Researcher: The target is a DUF1934 domain-containing protein from Streptococcus: MKLQLTNHIRFGDETEIIQEIHDCEWREKGGYQYLIYQNTDKEKVVIKYNETELTMSRFSNPQSIMKFFAGKKVLIALPTPMGVQQFLTDTSHYHLDCSCQKLDLHYHLLQAQTEMLFASYHLELSWD

The starting nanobody, numbered sequentially along its chain: QVQLQESGGGLVQAGGSLRVSCAASGRTSSIKFMAWFRQAPGKEREFLAAMTKYGIALYGDSVRGRFTISRDYAKNSVDLQLDGLRPEDTAVYYCAALRRFFNSNGYGDFDYWGQGTQVTVSS

Predicted starting complex, target first:
Amino acid sequence: MKLQLTNHIRFGDETEIIQEIHDCEWREKGGYQYLIYQNTDKEKVVIKYNETELTMSRFSNPQSIMKFFAGKKVLIALPTPMGVQQFLTDTSHYHLDCSCQKLDLHYHLLQAQTEMLFASYHLELSWD
Amino acid sequence: QVQLQESGGGLVQAGGSLRVSCAASGRTSSIKFMAWFRQAPGKEREFLAAMTKYGIALYGDSVRGRFTISRDYAKNSVDLQLDGLRPEDTAVYYCAALRRFFNSNGYGDFDYWGQGTQVTVSS
Repeated sequence: MKLQLTNHIRFGDETEIIQEIHDCEWREKGGYQYLIYQNTDKEKVVIKYNETELTMSRFSNPQSIMKFFAGKKVLIALPTPMGVQQFLTDTSHYHLDCSCQKLDLHYHLLQAQTEMLFASYHLELSWD
Repeated sequence: QVQLQESGGGLVQAGGSLRVSCAASGRTSSIKFMAWFRQAPGKEREFLAAMTKYGIALYGDSVRGRFTISRDYAKNSVDLQLDGLRPEDTAVYYCAALRRFFNSNGYGDFDYWGQGTQVTVSS
């Protein structure tokens, strides 16, 4: 099974497109679906999702966990080269199409202390 | 290539102020973030502040409210204003640059580093 991730990252007037394709496993447990793959750094990544939420866990050291809830702001602590930084994910669009095996996720990354916009993301997942 | 040059370090009395500057040259259009770090002898390198290409600032917890990062467009530099200096702020202050935005799958280390500028705070 192949997972394609396409992320359109907007920062000011600049857009960067990152596309990744990975071999993945699909699983279902407890009302959630899972996409499990290995990234280019050989770290395990688990995407846990349902109709309204997605959690992306990257098994790095330290572990990176990003949470998204449809229409909500969620506090996350993101490990970065600048140390652990606190952000809010502000999810404006969340659409799961189970029949097409696609998930579209639009979110802002906001600075936790000020809620000022850091960057905007359109993340598209598709798996065959 | 990008080259980073720090300036503005020196000796200052406790309670004083300094302004350190980082000038970037070369292929600077690819830079997304410029950041300031410091390292005292025997300590790990510490993040102080970063400024994005579009003027968004991030601060480390230890210096919030005392240090201010800014961009000088006329000098093509990213500056760090150091206020309320204490002897424990004595360190080499380093500029660094990063060419990538954060995304959900990760990022890299800083791509470019300056040689550093010494800040010494006397009691």

Modeller: All structures and outcomes here are computed predictions about the interface, not measurements.

Researcher: What does N105G do in the binder's CDR3?

Modeller: Predicted binding is unchanged. The asparagine hydrogen-bonds to the target's E20 and Y37, while glycine only grazes E20. Binder F102 also loses target L78, and binder Y107 loses its hydrogen bond to the target's P79 backbone. These contacts appear dispensable, and the starting design stays.

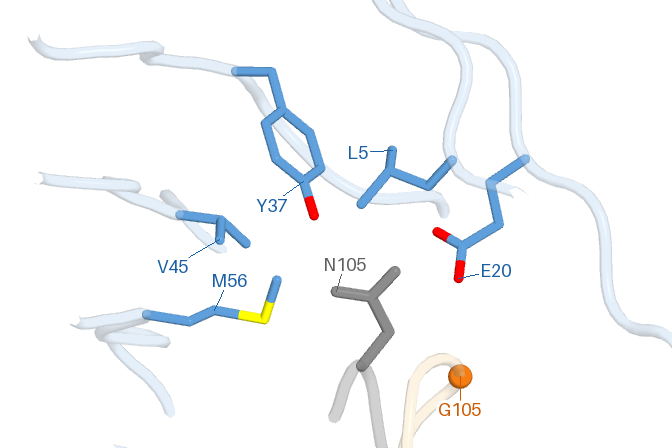
N105G near target E20 and Y37, with the old side chain gray, the new one orange and target residues blue. Throughout, dashed lines are the polar contacts of just the one model drawn; the text follows the consensus of the predictions, so the two can differ.

Researcher: And N103S, in the same loop?

Modeller: It scores level with the start. The asparagine lies loosely near the target's N7, I9, I18 and Y121, whereas serine settles against Y121. Binder A50 also reaches target M82, and the A57 backbone hydrogen-bonds to target Q111. The added contacts bring no predicted benefit, so N103 stays.

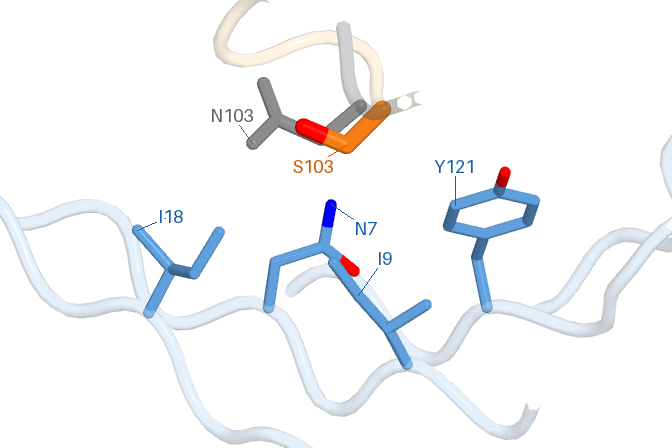
N103S with target N7, I9, I18 and Y121.

Researcher: What about F102K, putting a charge into CDR3?

Modeller: Predicted affinity is about the same. Phenylalanine rests against the target's L78, T80, M82, F87 and F118, with a backbone hydrogen bond to Y121. Lysine merely brushes I18, and the pose shifts. Binder K32 gains target F11 and a salt bridge to E16, while binder Y54, I56 and L58 lose contacts. The new pose may compensate for the missing ring, but the mutation is not kept.

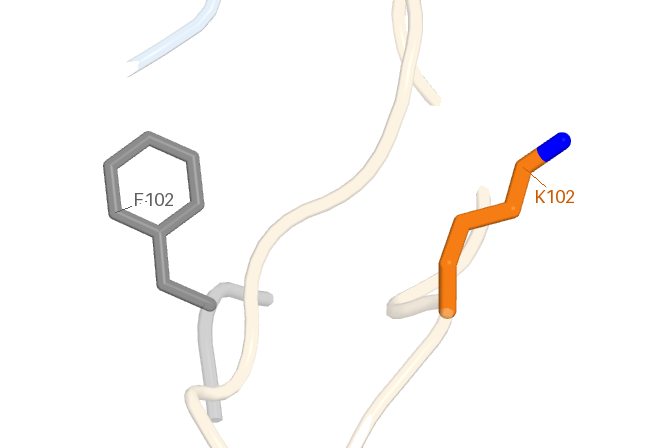
F102K, with the old binder laid onto the new pose and no target residue close enough to draw.

Researcher: How does I56V fare in CDR2?

Modeller: There is no predicted gain or loss. Isoleucine touches the target's F118, and the shorter valine only skims Q111 and L117. That hydrophobic contact seems to contribute little, and I56 remains.

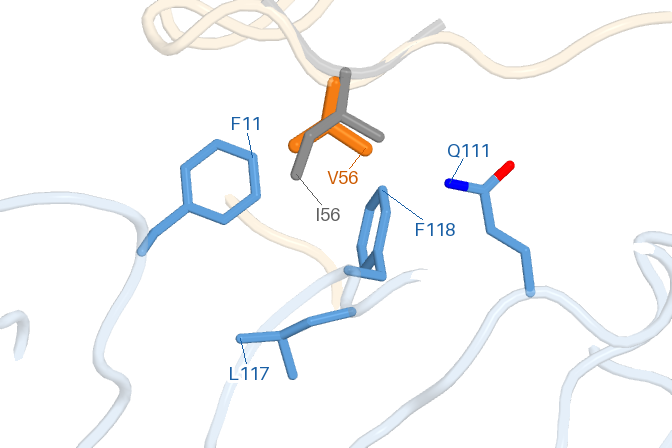
I56V with target Q111, L117 and F118.

Researcher: Back at binder position 105, what does N105S do?

Modeller: It leaves predicted binding unchanged. The serine hydroxyl preserves the hydrogen bond to the target's E20, but not the one to Y37. Since glycine does as well with neither, these bonds probably add little, as often happens when polar groups could bond to water instead. The starting design stands.

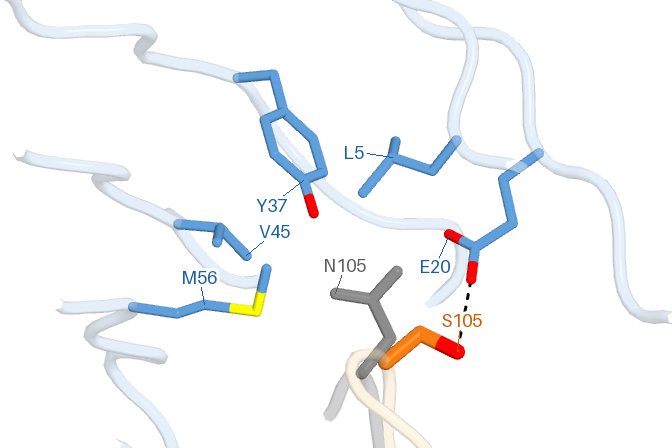
N105S with target E20 and Y37.

Researcher: What happens with Y107H in the binder's CDR3?

Modeller: This scores alongside the start. Tyrosine lies against the target's P79, T80 and P81 and hydrogen-bonds to the backbone there. The smaller histidine makes only glancing contact with D41, E43, R58 and P81. Elsewhere, binder R64 gains target Q113 and binder F101 gains target E14, which might offset the loss. The tyrosine stays.

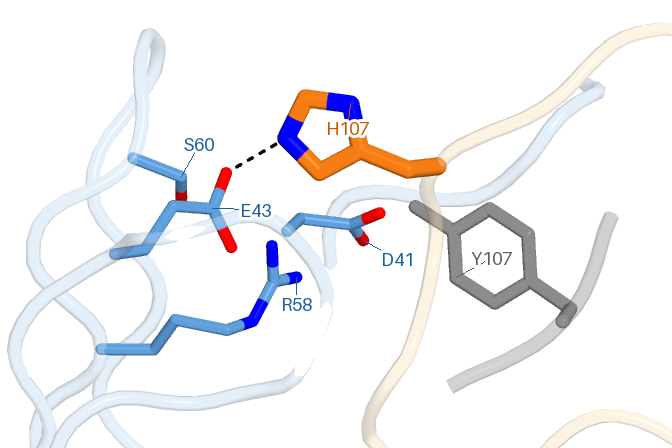
Y107H near target D41, E43 and R58, with the old binder laid onto the new pose.

Researcher: And L58F, in CDR2?

Modeller: Predicted binding is improved. Leucine contacts the target's M82, Q111 and F118. Phenylalanine keeps M82 and F118, and trades Q111 for Q85 and F87. The broader ring plausibly covers this patch of methionine and aromatic side chains more fully. Nearby, binder T52 takes over from I56 against target F118, and binder Y54 gains a hydrogen bond to target D13. L58F is carried forward in the best design so far.

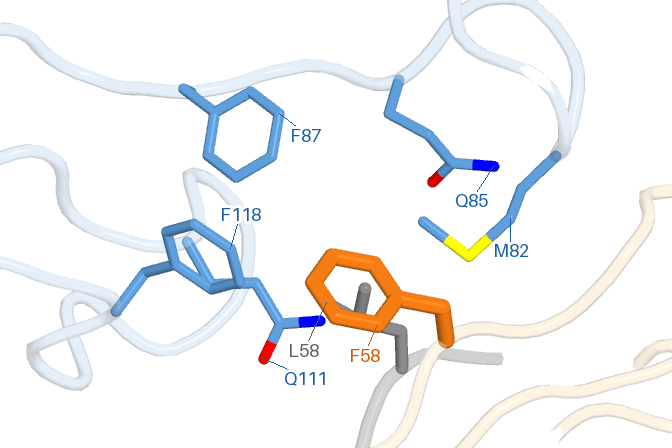
L58F with target M82, Q85, F87, Q111 and F118.

Researcher: With that in place, what does Y54L do in CDR2?

Modeller: Predicted affinity holds steady. Both side chains sit against the target's F11 and G12, but leucine cannot make tyrosine's hydrogen bond to D13. Binder K53 picks up target F11, while binder F102 lets go of target M82. Nonpolar contact seems sufficient at position 54, though with no predicted advantage, Y54 stays.

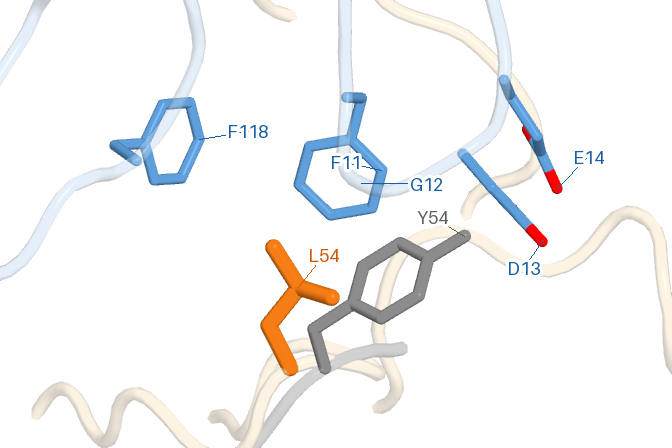
Y54L with target F11, G12 and D13.

Researcher: What about G108I in CDR3?

Modeller: It is predicted to weaken binding. Glycine and isoleucine alike scarcely reach the target's P81, and binder F102 loses target M82. That loss also accompanies the neutral Y54L, so the contacts don't explain the result. Perhaps the loop needs a backbone shape that glycine adopts easily and a branched residue resists. G108 is retained.

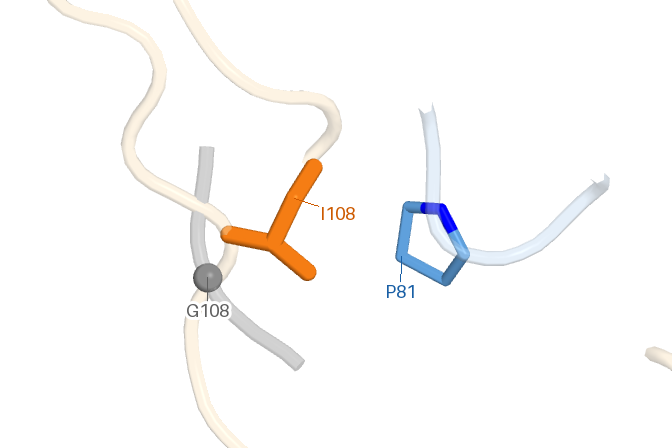
G108I beside target P81.

Researcher: How does Y107K in the binder compare?

Modeller: It scores level with the best design so far. Lysine gives up tyrosine's contact with the target's P79, T80 and P81, including the hydrogen bond to the P79 backbone, and forms a salt bridge with D41. Binder F101 also loses target I9. Together with the histidine result, this suggests a tolerant position that does not depend on tyrosine. The mutation is set aside.

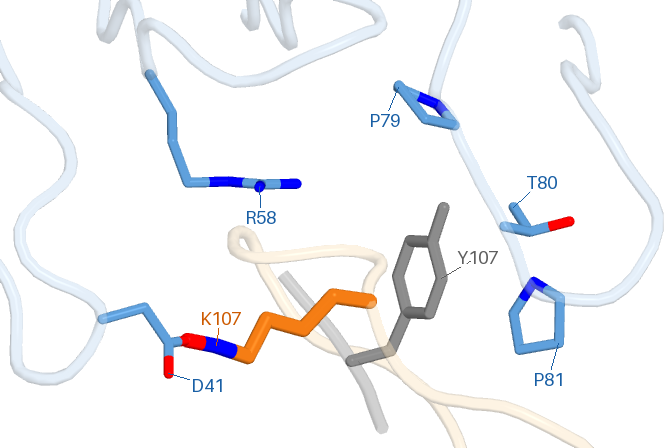
Y107K with target D41, P79, T80 and P81.

Researcher: What does S104P do in CDR3?

Modeller: It gives a predicted gain. Serine touches the target's M56, whereas proline lies against M66 and Y121. Binder F101 adds target E14 and T15, and binder F102 exchanges target M82 for L78. A nonpolar side chain probably suits these methionine and aromatic surroundings better than a hydroxyl does. S104P joins L58F in the best design so far.

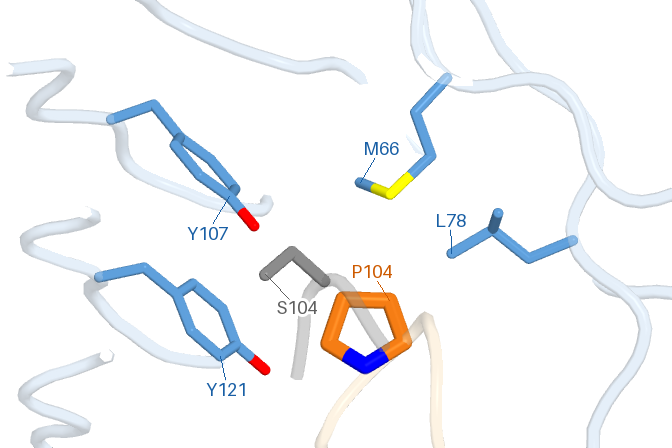
S104P with target M66, L78 and Y121, the old binder laid onto the new pose.

Researcher: And changing that proline with P104V?

Modeller: Predicted binding is unchanged. Valine keeps the target's M66 and contacts M56 and L123 in place of Y121. Binder N105 regains its hydrogen bonds to target E20 and Y37, while binder Y54, F101 and F102 each give up some contact. Because valine matches proline, the advantage over serine more likely comes from compact hydrophobic bulk than from proline's rigidity. P104 stays.

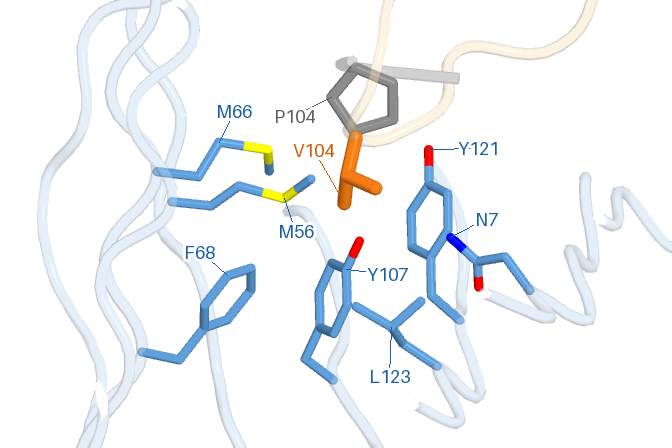
P104V with target M56, M66, Y121 and L123.

Researcher: Moving to CDR1, what about F33Y?

Modeller: Predicted affinity is lower. Phenylalanine contacts the target's M82 and F118. Tyrosine keeps F118 but leaves M82 for F11. Its hydroxyl adds length and polarity among hydrophobic neighbours and gains no hydrogen bond to the target, which may be the cost. The mutation is dropped.

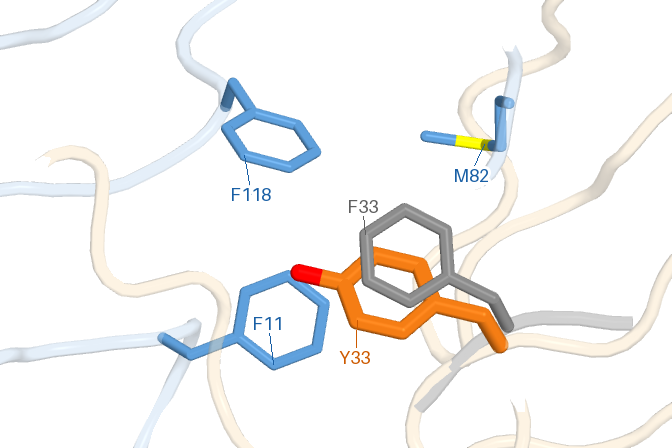
F33Y with target F11, M82 and F118.

Researcher: What does A57T do in CDR2?

Modeller: The prediction shows no real change. Alanine and threonine make the same hydrogen bond to the target's Q111 through the binder's backbone. That bond needs no particular side chain, and threonine adds no new contact, so A57 remains.

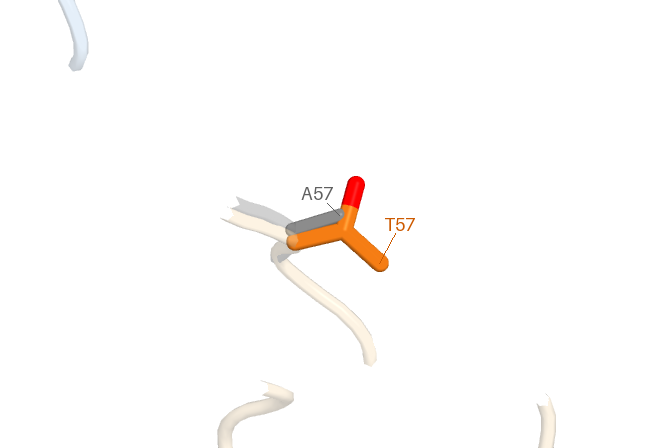
A57T, with no target residue close enough to draw.

Researcher: And F33I in CDR1?

Modeller: It scores above the best design so far. Isoleucine touches the same target residues as phenylalanine, M82 and F118, so the contacts alone don't account for the difference. Taken with the tyrosine result, it suggests that a smaller, wholly nonpolar side chain fits this space more comfortably than a ring. F33I is carried forward with L58F and S104P.

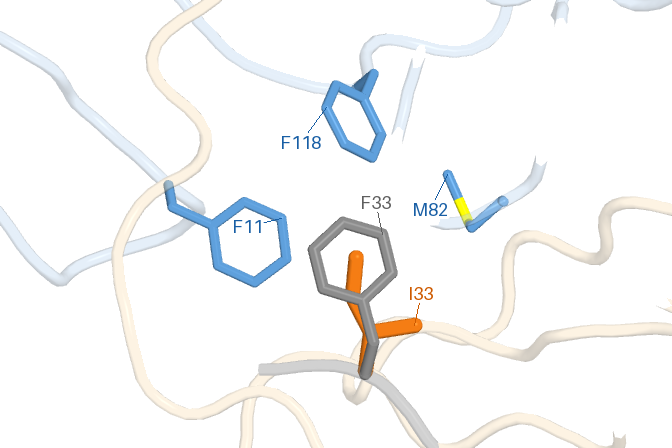
F33I with target F11, M82 and F118.

Researcher: How does F101P fare in CDR3?

Modeller: Predicted binding stays about the same. Phenylalanine spreads across the target's I9, F11, E14, T15 and E16, while proline covers I9, E16 and I18. Binder K32 gains a salt bridge to target E16, and binder Y54 hydrogen-bonds to the target's D13 backbone, possibly making up for the smaller footprint. F101 is kept.

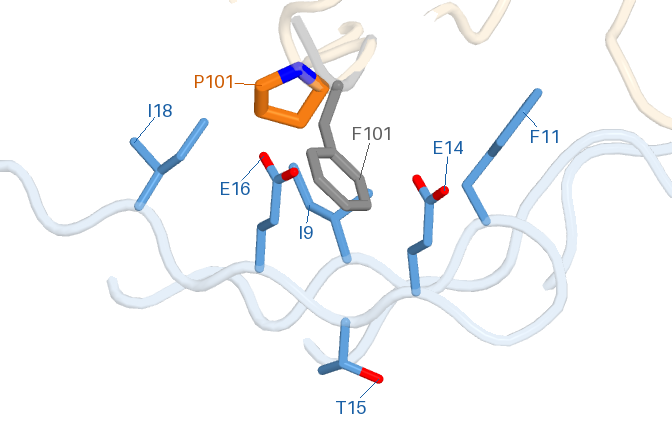
F101P with target I9, F11, E14, T15, E16 and I18.

Researcher: Which design comes out best overall?

Modeller: The one carrying F33I, L58F and S104P. It scores far above the start, and its interface is predicted with confidence.

Its sequence is: QVQLQESGGGLVQAGGSLRVSCAASGRTSSIKIMAWFRQAPGKEREFLAAMTKYGIAFYGDSVRGRFTISRDYAKNSVDLQLDGLRPEDTAVYYCAALRRFFNPNGYGDFDYWGQGTQVTVSS

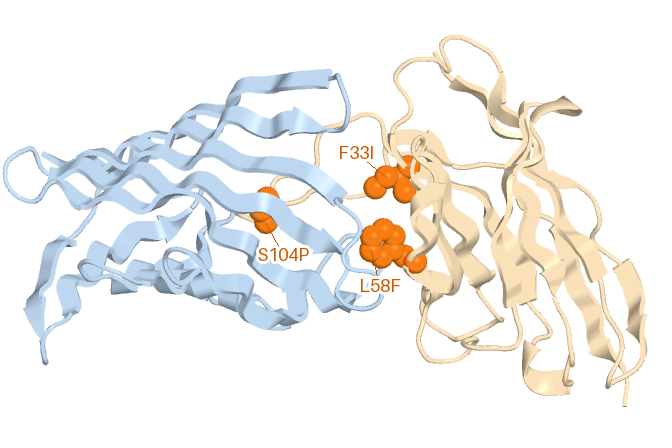
The whole final complex, with the target pale blue, the binder pale orange and the side chains that differ from the start as orange spheres.

Researcher: So what does this target want from a binder?

Modeller: The predictions favor well-fitted hydrophobic side chains. The target's M82 and F118 form a central patch, best met by isoleucine at binder position 33 and by phenylalanine at 58, which also reaches target Q85 and F87. Binder F47, A50, T52, F102 and F110 fill in around them. Beside the target's M66, binder position 104 does best with a compact nonpolar residue, either proline or valine.

Along the target's I9 to E16 stretch, binder T52, Y54 and F101 supply packing, and K32 and K53 form salt bridges with E14, although no round tests those lysines. Binder positions 54, 56, 57, 101, 103, 105 and 107 tolerate the replacements tried, as does 102 with a shift in pose. Swapping hydrogen bonds or adding salt bridges at these sites brings no predicted gain. The predictions argue against tyrosine at 33 and isoleucine in place of glycine at 108, and favor a nonpolar side chain over serine at 104.